Interviewer: The target is a plasmid replication protein from Lactobacillales, possibly just one domain of it: MKNEEYKTIKELADDLGVTKQTVQYHYKSFADKETVLSDKGAILLDRRLQELLSEKIGKKNIEKPTK

The starting binder is a nanobody, numbered sequentially along its chain: QVQLQESGGGLVQAGGSLTLSCAVSGLDSNDWIIGWFRQAPGKEREFVAAIDLGDGRLYYTDSVKGRFTISRDNAKNTVFLQMNSLKPEDTAVYYCAALSRRDDDGDLYAEEFGYWGQGTQVTVSS

Backbone model:
């Protein structure tokens, strides 16, 4: 669909102003049984995952995750 | 010592199907990711699909999702790549590879994989 724009974990981390490791940490809790990768092997986040991660990380920026 | 042996390659017509097998030996646990990469002449090796043997998570490149399926036979330490709706652009040498899981579960770049098979040729004619 017109909203199917993938981002890598690094790209989303840059957009949110956080480290790649922060996005990776939270990604594990949202990842489905199947994950899409680029042909180089980079994790590609669909729109749904980007929204879930942005909401989770935005709400947690003040409190800092323990893991 | 980890060893990987691919089989099942061959010549197939566009629109056809083929199943690749990767016999895996020497793994010390289920903390491994087994993946398939491919390399066509004049191109860089590219990721195709992978399975995490520990939690069963599956990984696919966007171009093969919906056409290829990766699976395993838990009893035989064998990983399969079922390839359907094959196209001439799928022509390549297909490699099976193994990555020992690390704490930092991230991207699956080819250079992270420490063990590789010898490759099996898949040729899709138009």
């Amino acid at each position: 669909m017109k909203n199917e724009e993938y981002k890598t974990i690094k790209e989303l981390a840059d957009d949110l102003g956080v480290t790649k490791q922060t996005v990776q940490y939270h990604y594990k809790s949202f990842a489905d049984k199947e994950t899409v990768l680029s042909d180089k092997g980079a994790i590609l986040l669909d729109r749904r995952l980007q929204e879930l991660l942005s909401e989770k990380i935005g709400k947690k920026n003040i409190e800092k995750p323990t893991k | 010592q980890v060893q990987l042996q691919e089989s099942g390659g061959g010549l197939v017509q566009a629109g056809g199907s083929l199943t690749l097998s990767c016999a895996v030996s020497g793994l010390d646990s289920n903390d491994w990711i087994i993946g398939w990469f491919r390399q066509a002449p004049g191109k860089e090796r590219e990721f195709v699909a992978a399975i995490d043997l520990g939690d069963g998570r599956l990984y696919y490149t966007d171009s093969v999702k919906g056409r290829f399926t990766i699976s395993r036979d838990n009893a035989k330490n064998t990983v399969f790549l079922q390839m359907n709706s094959l196209k001439p652009e799928d022509t390549a040498v297909y490699y099976c590879a193994a990555l020992s899981r690390r704490d930092d579960d991230g991207d699956l770049y080819a250079e992270e994989f420490g063990y590789w098979g010898q490759g099996t040729q898949v040729t899709v004619s138009s």

Designer: All structures and binding effects here are computed rather than measured.

Interviewer: In the first trial, does R57Q/A110E hurt or help binding?

Designer: It is predicted to help, and becomes the baseline. In the binder's CDR2, R57 only brushes the target, whereas Q57 hydrogen-bonds to target T35 and the backbone of D32 and K33. CDR3 position 110 grazes target K40 before and after. The new bonds may explain the gain, but the mutations come together, so neither can take the credit.

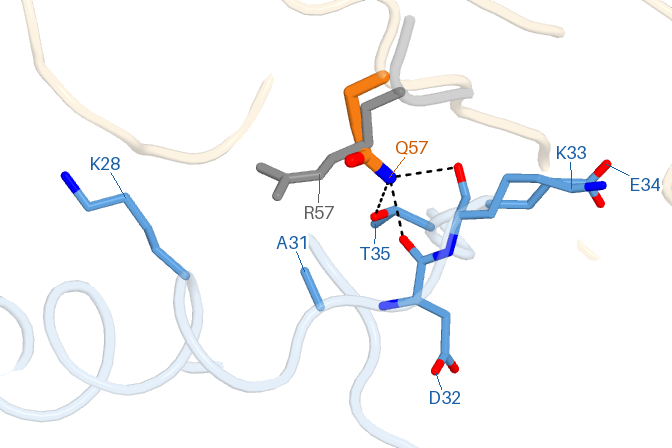
R57Q near target D32, K33 and T35, with the old side chain gray, the new one orange and target residues blue. In every panel, a dashed line is a polar contact in that particular model; only those that persist from model to model count as bonds in the text.

Interviewer: Would swapping the baseline for Y59W be an improvement?

Designer: No, a predicted setback. Binder Y59, in CDR2, rests against T35 and L37 on the target's strand. Tryptophan keeps those contacts, reaches target I43 and hydrogen-bonds to Y27. The added contacts don't explain the loss, though the larger ring may fit awkwardly.

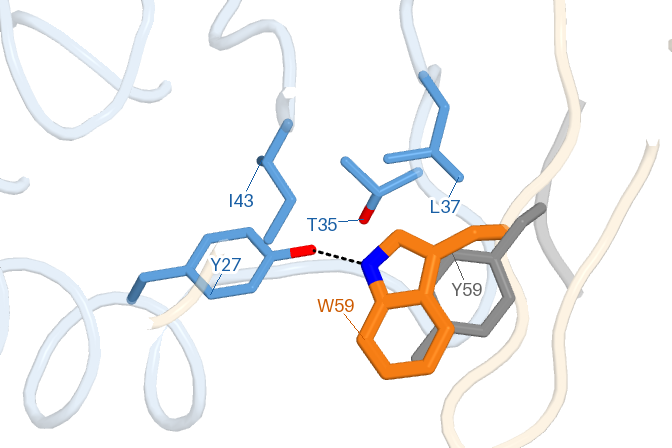
Y59W with target Y27, T35, L37 and I43.

Interviewer: Should E110L count as a gain of binding?

Designer: No, it is modelled as neutral, so E110 stays. Either side chain only skims target K40, which suggests that charge matters little at this peripheral position.

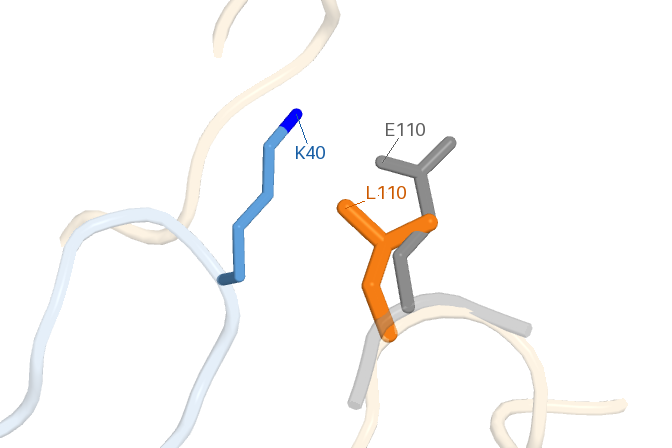
E110L beside target K40.

Interviewer: Stronger or weaker with Y59L?

Designer: Much weaker, by prediction, with no reliable bound arrangement. Leucine is hydrophobic, but may lack the broad, flat surface that tyrosine lays over target T35 and L37.

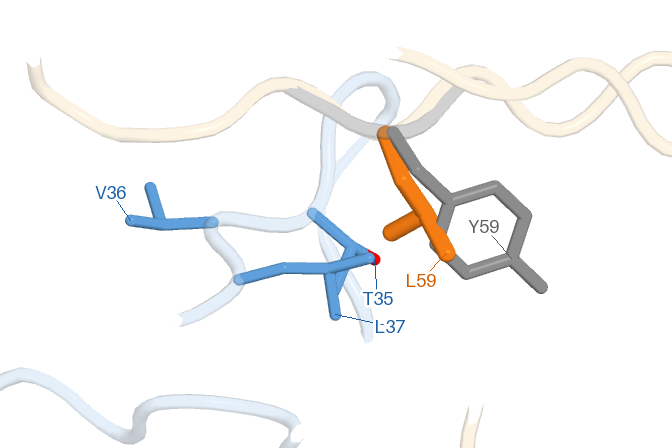
Y59L laid onto the earlier design's pose, with target T35, V36 and L37.

Interviewer: Does L58I/Y59F make it bind better?

Designer: No, computed binding goes down. In CDR2, I58 keeps leucine's contact with target E34 and backbone bond to T35, adding one to K33. F59 still covers target T35 and L37. However, binder Q57 loses its bonds to the target backbone. Either the branching at 58 or the missing hydroxyl at 59 could be responsible.

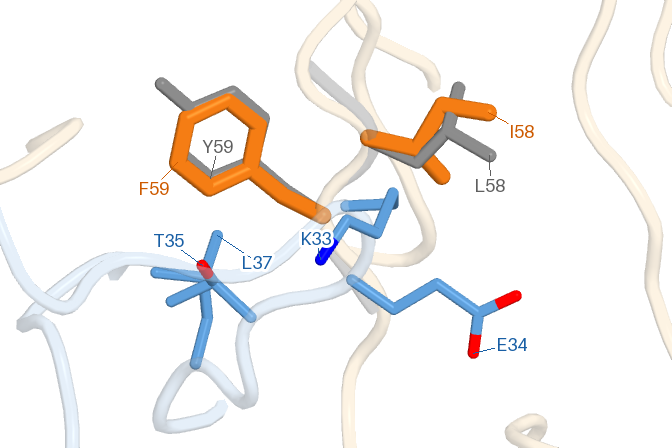
L58I/Y59F with target K33, E34, T35 and L37.

Interviewer: Does D107N help or hurt?

Designer: It hurts in the prediction. Binder D107, in CDR3, forms a salt bridge with target K20. Asparagine preserves the contact with target A42 and the hydrogen bond to I43's backbone, but loses the bridge. Since the shapes are so similar, the negative charge is probably what counts.

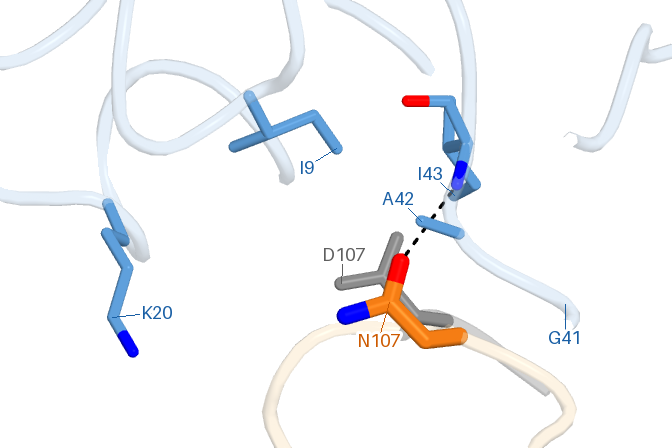
D107N with target K20, A42 and I43.

Interviewer: Would L108N improve on the baseline?

Designer: No, it is a large predicted setback, leaving no dependable docked structure. CDR3's L108 leans on target L37 and makes a backbone hydrogen bond with G41. A polar amide may be a poor match for that greasy spot.

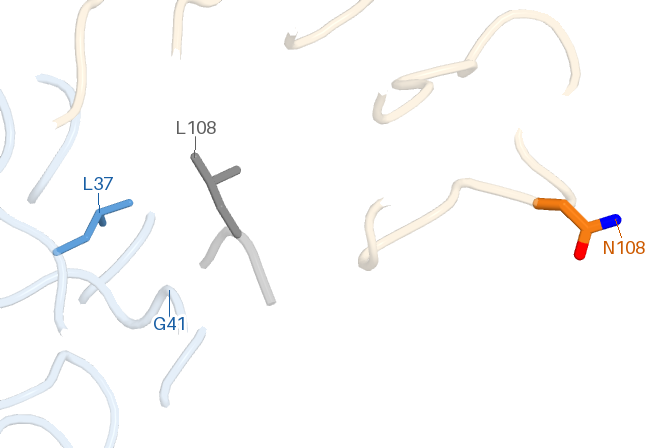
L108N laid onto the earlier design's pose, with target L37 and G41.

Interviewer: Is L58V a gain-of-binding variant?

Designer: No, it is expected to lose binding heavily, and its placement is uncertain. Binder L58 lies against target E34 while its backbone pairs with T35. Valine is shorter and branches nearer the backbone, as isoleucine does, which might disturb that pairing.

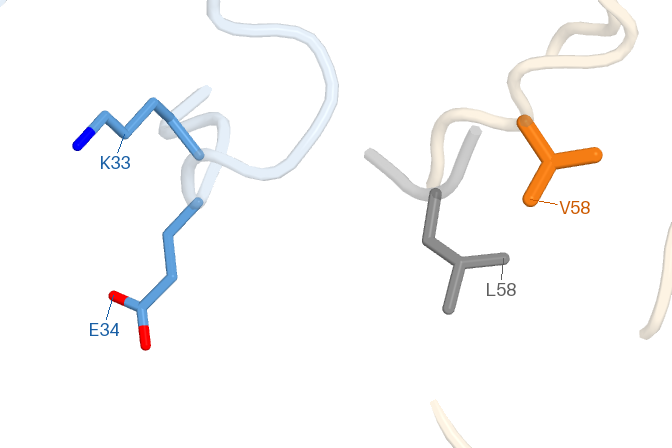
L58V near target K33 and E34.

Interviewer: Which word fits Q57I/Y59F, stronger or weaker?

Designer: Weaker, as modelled. Isoleucine has no polar side-chain atoms, and glutamine's hydrogen bonds to target D32, K33 and T35 disappear. F59 keeps its place on target T35 and L37 and also meets I43. The lost bonds are a plausible cause, but Y59F may contribute.

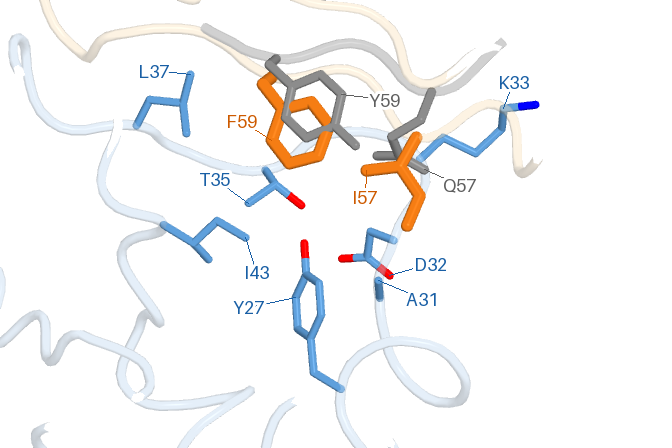
Q57I/Y59F with target D32, K33, T35, L37 and I43.

Interviewer: Does binding go up with Q57R/Y109D?

Designer: No, it is predicted to fall. Of glutamine's hydrogen bonds, R57 retains only the one to target D32's backbone. In CDR3, Y109 lies over target G41 and A42, whereas the short, charged aspartate makes no lasting contact. Both sites give something up, so the cost can't be assigned to one.

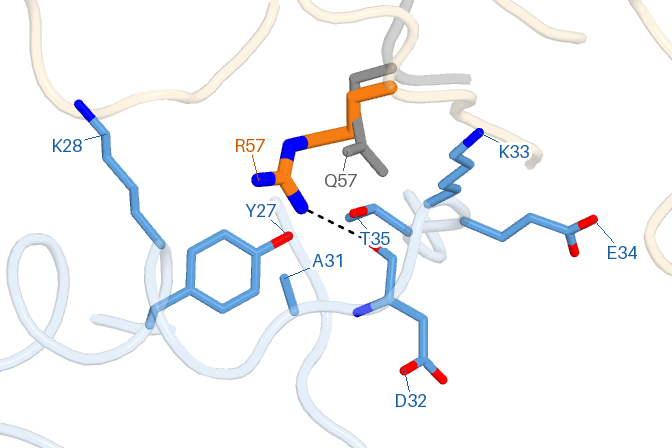
The Q57R mutation near target D32, K33 and T35.

Interviewer: What about L108M, does it hurt or help?

Designer: It hurts badly in the prediction, and the binder finds no convincing position. Methionine is hydrophobic too, so greasiness alone seems insufficient beside target L37 and G41. Leucine's particular shape may help hold the binder's loop in place.

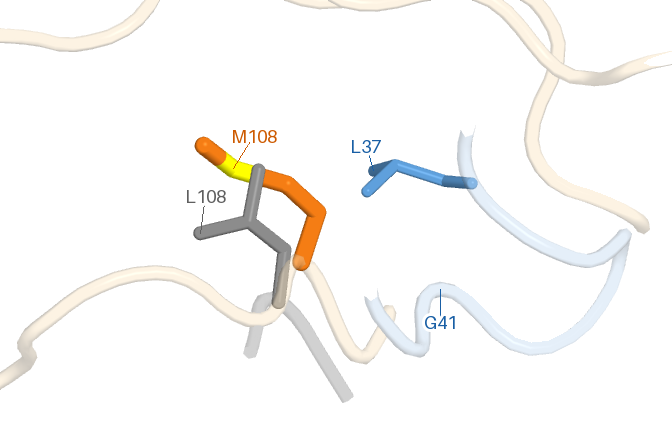
L108M with target L37 and G41.

Interviewer: Would Q57E be an improvement?

Designer: No, a major computed setback, with no trustworthy complex. Glutamate is about glutamine's size but cannot donate hydrogen bonds to backbone carbonyls. It also brings negative charge near target D32 and E34. Either effect could account for the loss.

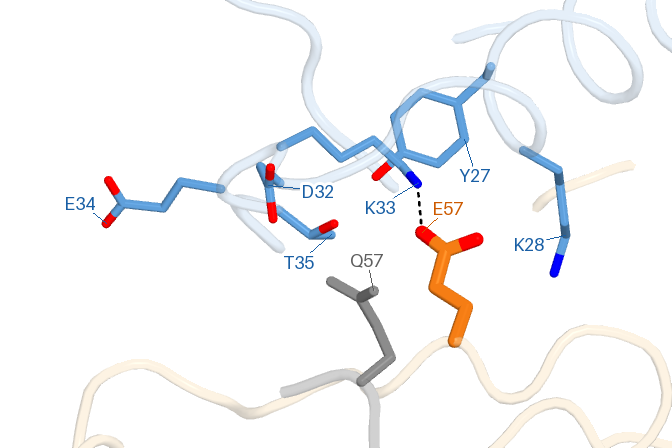
Q57E with target D32, K33, E34 and T35.

Interviewer: Does L108D gain binding?

Designer: No, predicted binding drops sharply, without a settled binding mode. Aspartate replaces leucine's contact surface with a charge beside nonpolar target L37, where shedding water would probably be costly. That fits the asparagine and methionine results, which also point to a need for leucine.

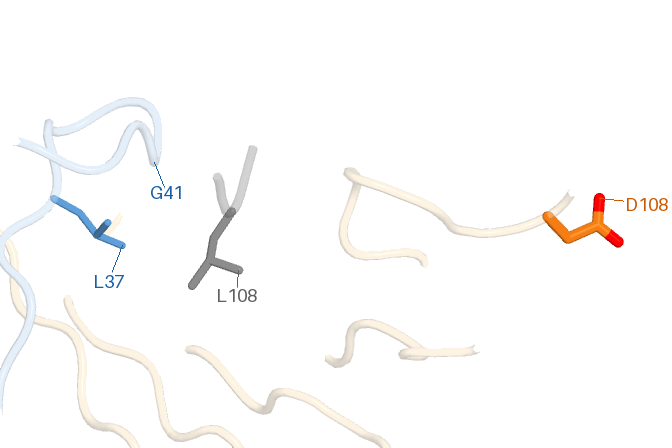
L108D laid onto the earlier design's pose, with target L37 and G41.

Interviewer: Is Y109F stronger or weaker?

Designer: Stronger, by prediction, and it becomes the baseline. Phenylalanine covers target G41 and A42 just as tyrosine does, so the hydroxyl seems dispensable on this small nonpolar patch. Elsewhere, binder Q57 settles against target K33, and binder T61 gains a contact with target L37 as binder L108 loses its own. These shifts don't clearly explain the gain, and they suggest leucine's value at 108 goes beyond touching L37.

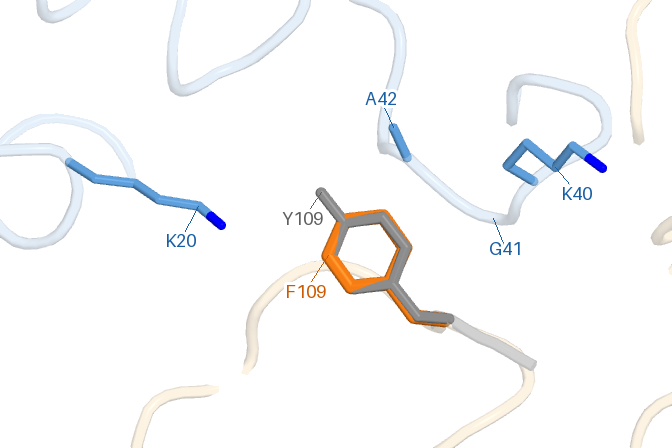
Y109F with target K40, G41 and A42.

Interviewer: Does D104L/L108V bind better?

Designer: No, it is modelled as far worse, with no credible placement. In the baseline's CDR3, D104 only grazes target Q24, while L108 keeps its backbone bond to target G41. The earlier replacements at 108 make valine a suspect, but D104L isn't tested alone.

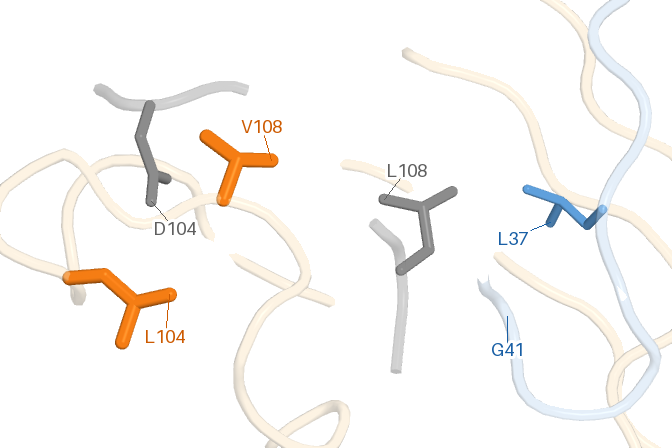
D104L/L108V laid onto the earlier design's pose, with target L37 and G41.

Interviewer: Does G106L hurt or help?

Designer: It is predicted to help, and is carried forward. Glycine at this CDR3 position hardly reaches target Q24 and I43. Leucine nestles against Q24, Y27 and K28 on the target's helix, and its backbone hydrogen-bonds to Q24. It probably fills unused space, meeting the aromatic ring and the nonpolar stretches of the other side chains.

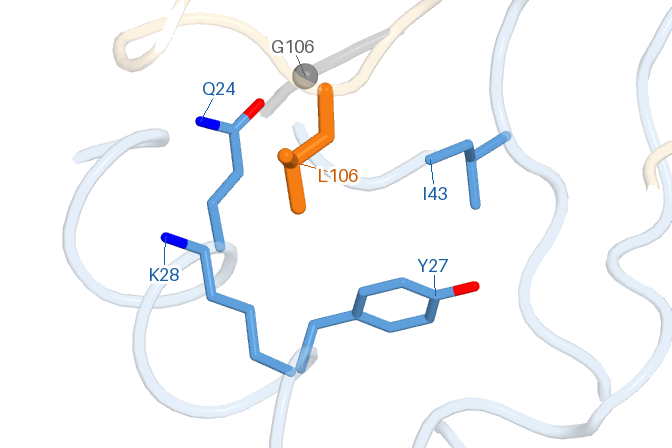
G106L with target Q24, Y27, K28 and I43.

Interviewer: Which design comes out best overall?

Designer: The one carrying R57Q/G106L/Y109F/A110E. It is predicted to bind far better than the start, with a confidently modelled interface: QVQLQESGGGLVQAGGSLTLSCAVSGLDSNDWIIGWFRQAPGKEREFVAAIDLGDGQLYYTDSVKGRFTISRDNAKNTVFLQMNSLKPEDTAVYYCAALSRRDDDLDLFEEEFGYWGQGTQVTVSS

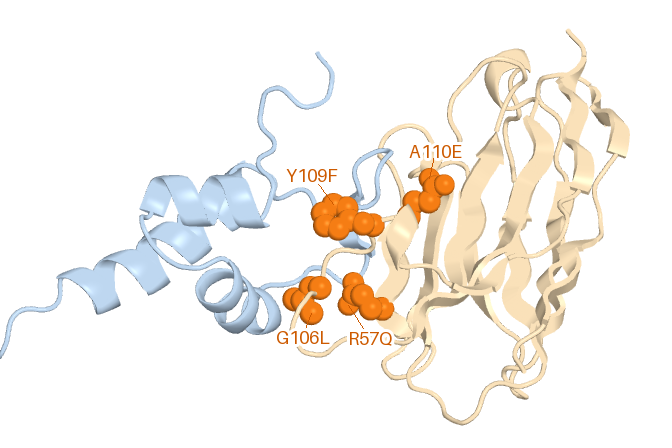
The whole final complex, with the target pale blue, the binder pale orange and side chains that differ from the start as orange spheres.

Interviewer: So what does this target want from a binder?

Designer: The predictions favor backbone pairing along the target's strand, where binder L58 and Y60 bond to T35, and Y60 also to L37. Around that pairing, they prefer a neutral hydrogen-bonding glutamine at binder position 57, leucine at 58 and tyrosine at 59. The framework contributes too, with binder F47 against target L37, D39 and G41, and binder D62 bonded to target Y6.

In CDR3, they favor leucine at 106 against the target's helix, and a negative charge at 107 for target K20, which binder D105 also pairs with. Position 108 does best as leucine, and 109 as phenylalanine over target G41 and A42. Position 110 appears tolerant.

They argue against glutamate at 57, valine at 58, tryptophan or leucine at 59, removing the charge at 107, and replacing L108, even with hydrophobic methionine.